Interviewer: What chemical problem does this site on a Bacillales site-specific integrase pose?

Designer: Its helices expose leucine, valine and isoleucine among histidines and charged residues. A binder must cover the greasy patches while giving the polar groups partners or access to water.

Interviewer: The target sequence is: MRTEDIPRFLKASYQYNYIYYIFFKTLINTGIRKGEAAALQWSDIDFKEQTINITKTLDFTTKDAEELFGDTKTFSSRRTIMIPAPLAKDLLNHKKWQNENKLVLQESYKHDLDLVFTRTDGNFLPKSTLFNAFSRILKKVNISSLDIHSLRHTHAVLLLESGANLKYIQERLGHKSIEMTSNVYSHISDKINKDSISEFEKYMSNVLE

The starting minibinder, 72 residues in three helices, is: GLSNDELIELLMEEAEKMQKEAYKDDDNLEAHERTFEWIMERLKNALKASKNEKEFNKKAIKYLIFYKILLQ

Computed backbone of the complex, before any changes:
């Protein structure tokens, strides 16, 4: 999503439905995958430290709540990320709203999931529901059709433009070390070798840290 | 050696190959292409705005690695 479109997208999301607003705002502010966000439980959020612990993803293909989470033993993108204070405040207010719903609905509420992002009754948000909400909001504000995953790309570009180093971006997105074998990398490396070995050492120090 | 403009073209071509491979089986190809075009526009403009060849070379490596990170 283009940076200039973010404010009106978030405003329209808030006016459409707060549950989708807080979900999309979370994706924009954290860069996590939609399945990672959909799998978040309240025990994954530390409001004191303003962190989210990413340990699992939601299996949108299951109809069984007991099989809702993917294989957590093989999840390779485990990470803890800091979140902005405004997002932490919004998530806390969302938690208070859910607690009110738990009291109103009692046994009709899906207490055992303890998900951050839910329907009013505490059940998980279906993939089609997220897609439909996203598409409707984009159409309302005249933004060309985008995939929800583009919000993660938006977050990554904002980090890059703010001066974040590649290692921080990589760790925040939950990716492993990168090996470069491209011909483009070889051409650039040749240019660097002509300039100075000390500059190459400084550059590699930044890439590897 | 290649000129800065030639390196920008090679970087954009490599990024396009990575993007097409990453999304070759995806149902929403047009949306991914829109995101690709937006990201490439920003990276290309930043490379062209480089003050000197040292800054250009650092950005070019950084942006190639960045885009590969983004597609994992």
């Amino acid at each position: 999503m283009r940076t200039e479109d973010i404010p009106r997208f978030l405003k329209a999301s808030y006016q459409y439905n707060y549950i989708y607003y807080i979900f999309f705002k979370t994706l924009i502010n954290t860069g996590i995958r939609k399945g990672e966000a959909a799998a978040l439980q309240w025990s994954d959020i530390d409001f004191k430290e303003q962190t989210i612990n990413i340990t699992k993803t939601l299996d949108f293909t299951t109809k069984d709540a007991e099989e809702l989470f993917g294989d957590t033993k093989t999840f390779s993108s485990r990470r803890t990320i800091m979140i902005p204070a405004p997002l932490a405040k919004d998530l806390l207010n969302h938690k208070k709203w859910q607690n009110e719903n738990k009291l109103v609905l009692q046994e009709s509420y899906k207490h055992d999931l303890d998900l951050v992002f839910t329907r009013t009754d505490g059940n998980f948000l279906p993939k089609s529901t997220l897609f439909n909400a996203f598409s409707r909001i984009l159409k309302k504000v005249n933004i060309s059709s985008l995939d929800i995953h583009s919000l993660r790309h938006t977050h990554a570009v904002l980090l890059l433009e703010s001066g974040a180093n590649l290692k921080y971006i990589q760790e925040r997105l939950g990716h492993k070390s990168i090996e470069m074998t491209s011909n483009v990398y070889s051409h650039i490396s040749d240019k660097i070798n002509k300039d100075s070995i000390s500059e190459f050492e400084k550059y590699m120090s930044n890439v590897l840290e | 050696g290649l000129s800065n403009d030639e390196l920008i073209e090679l970087l954009m071509e490599e990024a396009e190959k990575m993007q097409k491979e990453a999304y070759k089986d995806d149902d929403n190809l047009e949306a991914h292409e829109r995101t690709f075009e937006w990201i490439m526009e920003r990276l290309k403009n930043a490379l062209k705005a480089s003050k000197n060849e040292k800054e250009f070379n650092k950005k070019a490596i950084k942006y190639l690695i960045f885009y590969k990170i983004l597609l994992q």

How do we judge a swap?

Designer: Each step is compared with the parent sequence, the best design so far. All structures and binding outcomes are predictions, with no measured affinities behind them.

Interviewer: What comes of proline in place of the binder's Leu2, with leucine in place of Glu53?

Designer: Predicted affinity decreases. Position 2, in the opening loop, lets go of target His187, and leucine in helix 3 cannot keep glutamate's salt bridge to target Lys191. Either loss could be responsible.

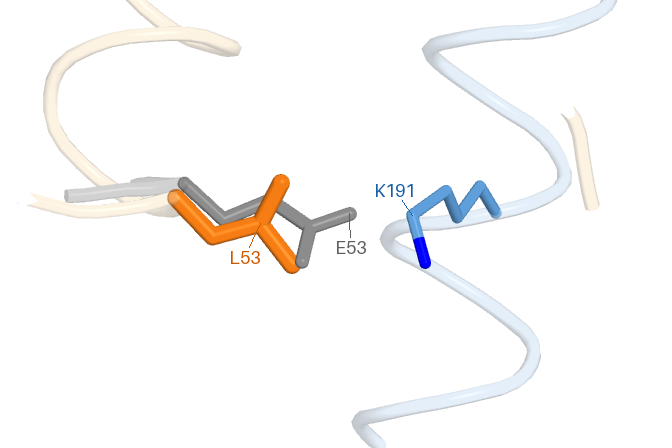
Leucine (orange) in place of binder Glu53 (gray), with target Lys191 (blue). Each close-up shows one of several predicted models, with close polar atoms joined by dashes; the text counts only contacts that most of the models share.

Interviewer: And methionine in place of Lys62?

Designer: That is predicted to be neutral, so lysine stays. Both side chains reach from helix 3 to target Leu160 and Leu166, but methionine lacks the hydrogen bond to the target's Ala164 backbone. That bond seems dispensable.

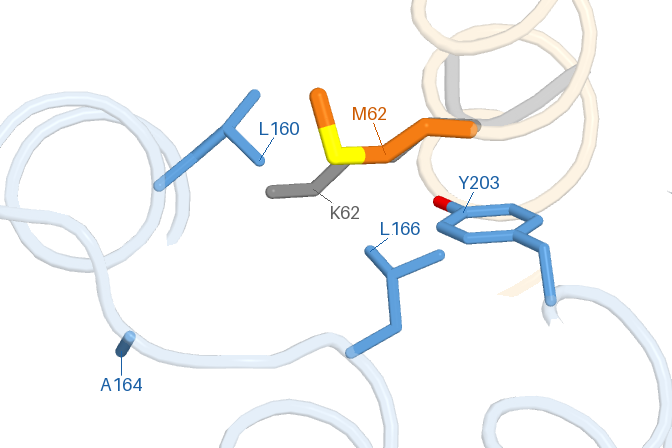
Methionine in place of binder Lys62, with target Leu160, Ala164, Leu166 and Tyr203.

Interviewer: What about isoleucine in place of Ala60?

Designer: Predicted affinity is essentially unchanged, and the swap is not kept. The larger helix 3 side chain meets target Val184 as well as Ile188, but binder Leu64 loses Val184. Gains and losses may cancel.

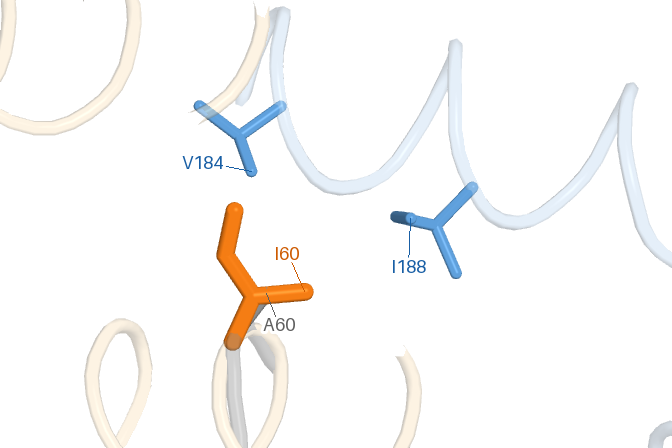
Isoleucine in place of binder Ala60, with target Val184 and Ile188.

Interviewer: How does leucine in place of Ile39 fare?

Designer: It is predicted to be strongly deleterious. Isoleucine in helix 2 rests against target His153 and Val157, whereas the variant cannot be placed reliably on the target. Branching may matter here, but there are no trustworthy new contacts to explain it.

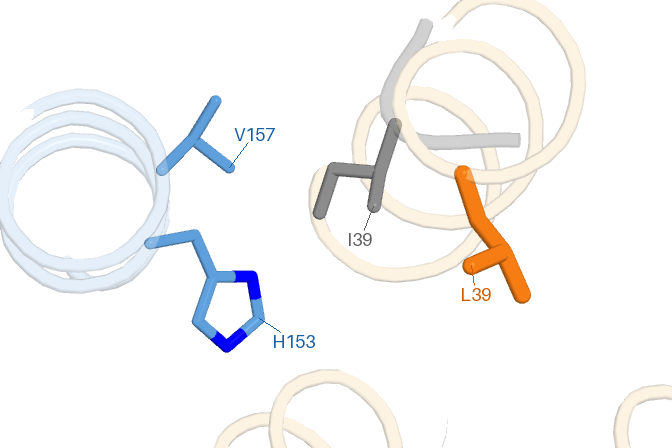
Leucine in place of binder Ile39, overlaid on the earlier design's pose, with target His153 and Val157.

Interviewer: Suppose we have glycine in place of Ala31 and aspartate in place of Asn57?

Designer: Predicted affinity increases, and both enter the parent sequence. In helix 2, glycine only grazes target Leu146, where alanine sits snugly. In helix 3, aspartate trades hydrogen bonds to target Lys191 and Asp195 for a salt bridge to Lys191. That attraction may outweigh repulsion from Asp195, though this step cannot separate the swaps.

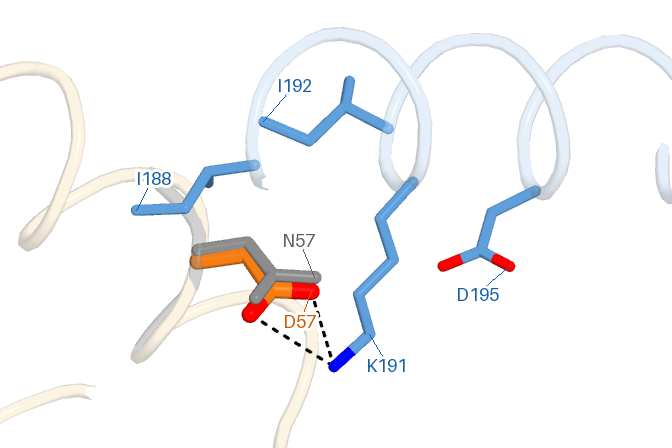
Aspartate in place of binder Asn57, with target Ile188, Lys191, Ile192 and Asp195.

Interviewer: What does tyrosine in place of Leu10 do?

Designer: It lowers predicted affinity. The ring keeps target Val184 and adds His187, but its helix 1 neighbours Leu7, Leu11 and Glu14 each lose contact with a target partner. The extra bulk may unseat the helix.

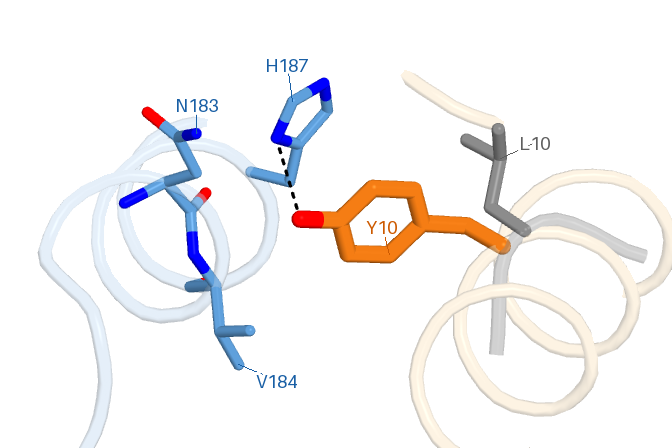
Tyrosine in place of binder Leu10, with target Asn183, Val184 and His187.

Interviewer: And phenylalanine in place of Lys62?

Designer: This swap is predicted to be deleterious. The ring retains target Leu166 but loses Leu160, and binder Phe66 comes away from Leu166. Since methionine is tolerated, the position appears to suit a long, flexible chain.

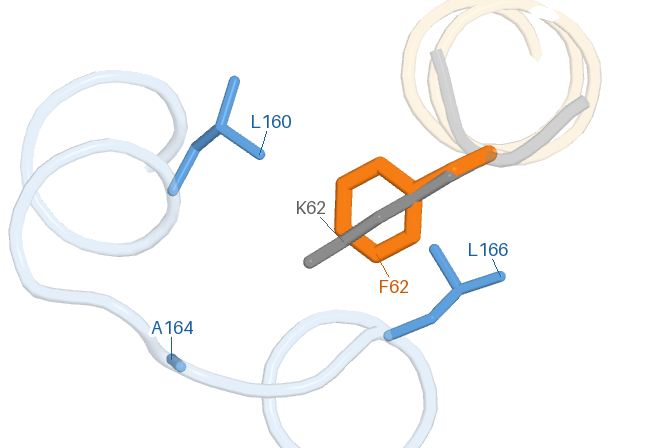
Phenylalanine in place of binder Lys62, with target Leu160, Ala164 and Leu166.

Interviewer: What about isoleucine in place of Thr35, together with histidine in place of Ile69?

Designer: Predicted affinity decreases sharply. Isoleucine in helix 2 adds target Met1 and Ser150 to its His153 contact, while binder Tyr23 loses its hydrogen bond to His153. Histidine in helix 3 gives up target Leu166. Crowding a polar site or uncovering a greasy one could each be costly.

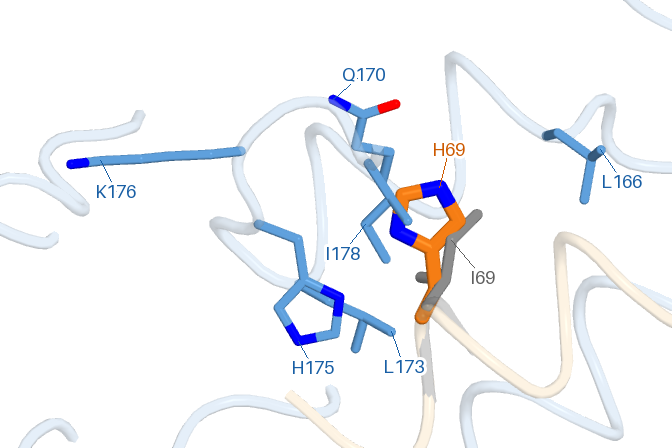
Histidine in place of binder Ile69, with target Leu166, Gln170, His175 and Ile178.

Interviewer: Now take tyrosine in place of Leu11 and arginine in place of Tyr63.

Designer: The pair is predicted to be highly deleterious. Position 11 in helix 1 loosens its hold on target Val184, as position 63 in helix 3 does on target Leu160. More polar side chains may suit these hydrocarbon partners poorly, but neither swap can be singled out.

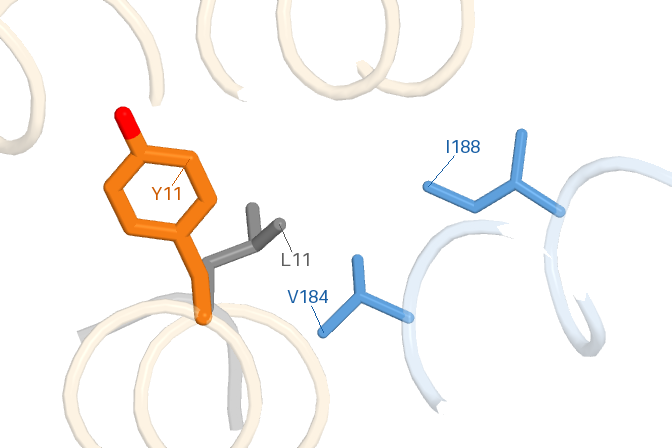
Tyrosine in place of binder Leu11, with target Val184 and Ile188.

Interviewer: How does valine in place of Ala60 fare?

Designer: It is predicted to be beneficial and is carried forward. Alanine now only brushes target Ile188, and valine lightly meets both that residue and Val184. Binder Glu14 gains hydrogen bonds to target Ser182 and the Asn183 backbone, so the benefit may be indirect. Valine may fit better than the neutral isoleucine, although their parent sequences differ.

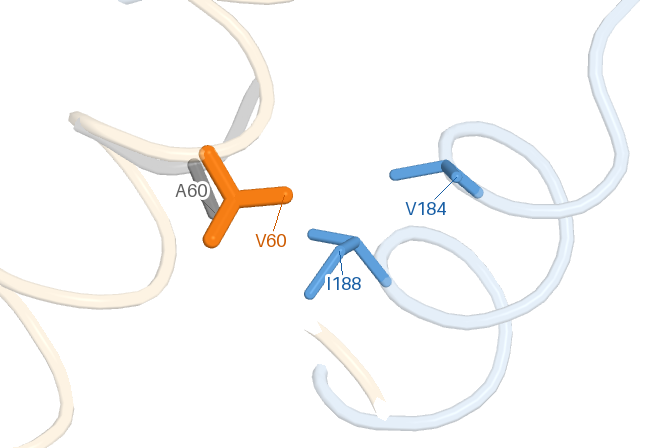
Valine in place of binder Ala60, with target Val184 and Ile188.

Interviewer: What follows from tryptophan in place of Asn28?

Designer: A large decrease in predicted affinity. This loop asparagine hydrogen-bonds to target Ser145 and the Leu146 backbone, while tryptophan finds no lasting partner. Binder Glu41 also loses its salt bridge to target Arg2. The small amide probably anchors the loop.

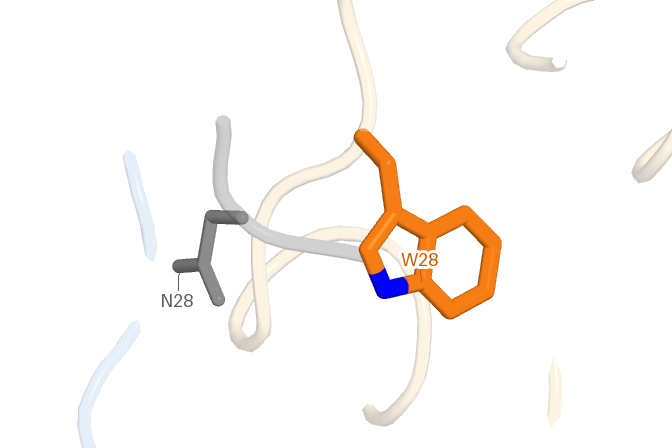
Tryptophan in place of binder Asn28, with the old binder overlaid on the new pose and no target residue near enough to draw.

Interviewer: And alanine in place of Gly31?

Designer: Predicted affinity decreases. Alanine restores closer contact with target Leu146, yet binder Glu14 loses its hydrogen bonds to target Ser182 through Val184. This reversal isolates glycine as helpful here, perhaps because the methyl group shifts how the whole binder sits.

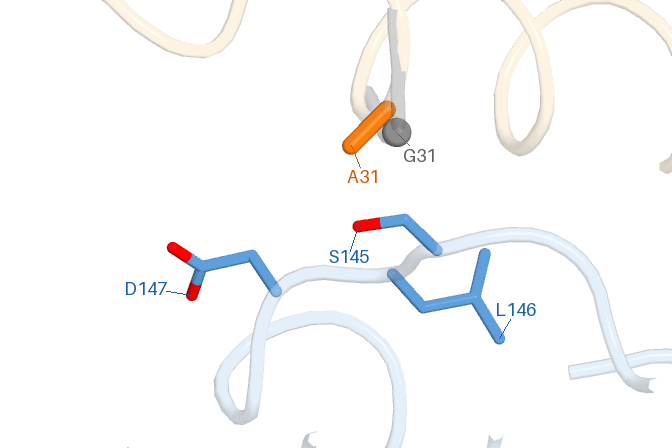
Alanine in place of binder Gly31, with target Ser145, Leu146 and Asp147.

Interviewer: What about phenylalanine in place of Leu11?

Designer: That is predicted to be deleterious. Both side chains only skim target Val184, and binder Glu14 again loses its hydrogen bonds. The ring seems to disturb helix 1 without improving its own contact.

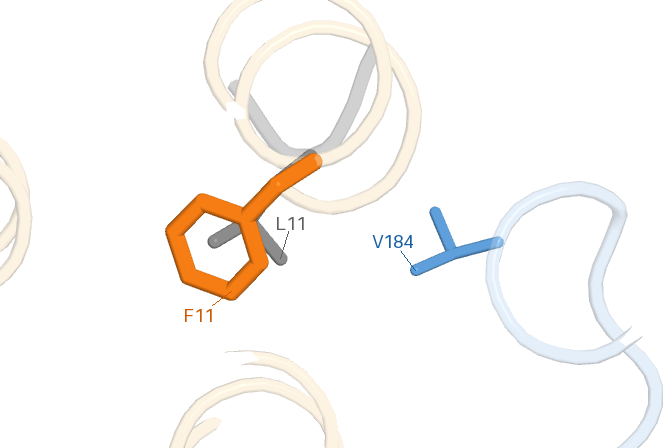
Phenylalanine in place of binder Leu11, with target Val184.

Interviewer: Consider methionine in place of Glu53, with alanine in place of Ile61.

Designer: Predicted affinity falls steeply. Methionine lies against target Asp195 and Glu199, forfeiting the Lys191 salt bridge. Further along helix 3, isoleucine nestles among target Tyr185, Ile188 and Met204, whereas alanine hardly reaches Ile188 and Ile192. Lost charge pairing and lost burial may both contribute.

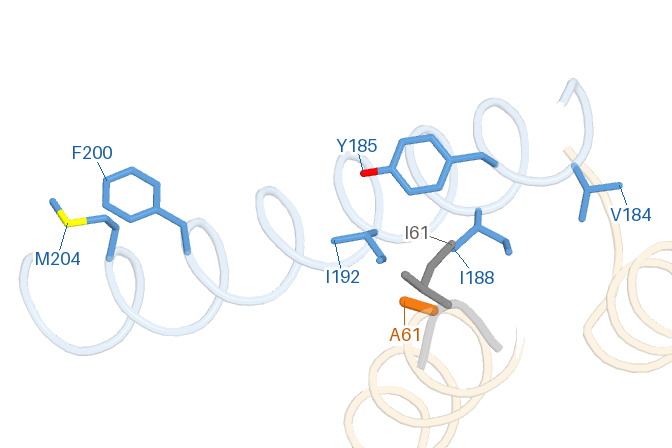
Alanine in place of binder Ile61, with target Tyr185, Ile188, Ile192 and Met204.

Interviewer: What does asparagine in place of His32 do?

Designer: Predicted affinity decreases. Histidine in helix 2 leans on target Asp147, which the smaller amide scarcely meets, and binder Phe66 loses target Leu166. The ring's breadth may be what matters.

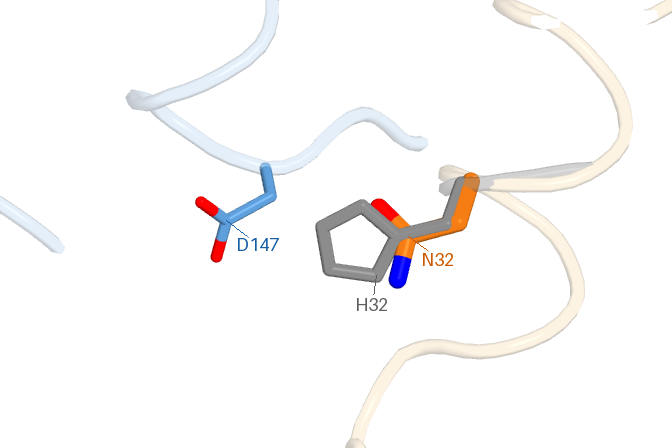
Asparagine in place of binder His32, with target Asp147.

Interviewer: And tyrosine in place of Leu71?

Designer: Predicted affinity increases, and the swap is kept. From the end of helix 3, leucine only grazes target His153, while tyrosine settles against it, plausibly because a flat ring suits the imidazole. Binder Lys68 also gains contact with target Glu179 and Met180.

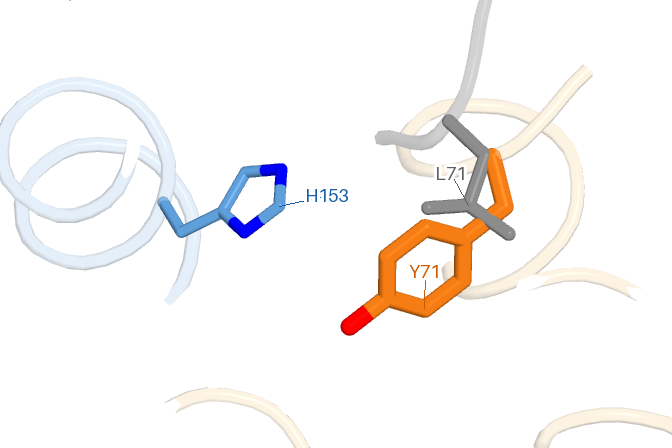
Tyrosine in place of binder Leu71, with target His153.

Interviewer: Which design comes out best overall?

Designer: The one carrying Gly31, Asp57, Val60 and Tyr71. Its predicted affinity is far above the starting design's, and its interface is modelled with confidence.

Its sequence is: GLSNDELIELLMEEAEKMQKEAYKDDDNLEGHERTFEWIMERLKNALKASKNEKEFDKKVIKYLIFYKILYQ

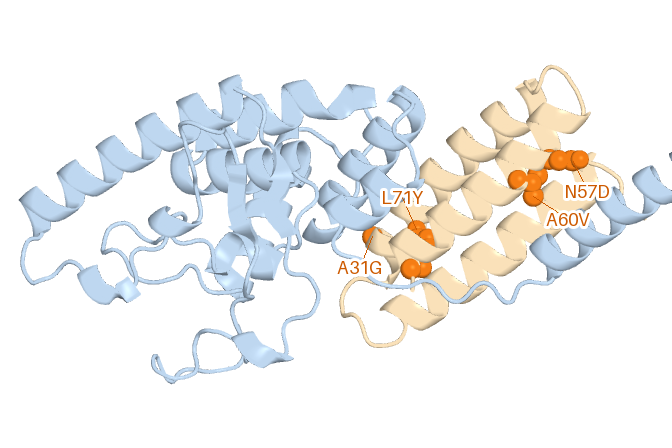
The final complex, with the target pale blue, the binder pale orange and side chains that differ from the start as orange spheres.

Interviewer: So what does this target want from a binder?

Designer: The predictions favor a hydrophobic centre with well-matched polar edges. Binder Trp38, Ile39 and Phe66 cover the area around target Val157, while binder Val60 and Ile61 cover target Ile188, though the roles of Trp38 and Phe66 rest on modelled contacts alone. On the binder, the predictions prefer isoleucine at 39, a small branched residue at 60, a flexible chain at 62, glycine at 31 and tyrosine at 71.

At the edges, they favor acidic residues at 53 and 57 facing target Lys191, although that evidence comes from paired swaps. They also favor keeping the binder's His32 ring and the hydrogen bonds of its Asn28 and Glu14. They argue against aromatic bulk at 10, 11, 28 and 62 and, more tentatively, against shrinking Ile61 or making 63 and 69 more polar.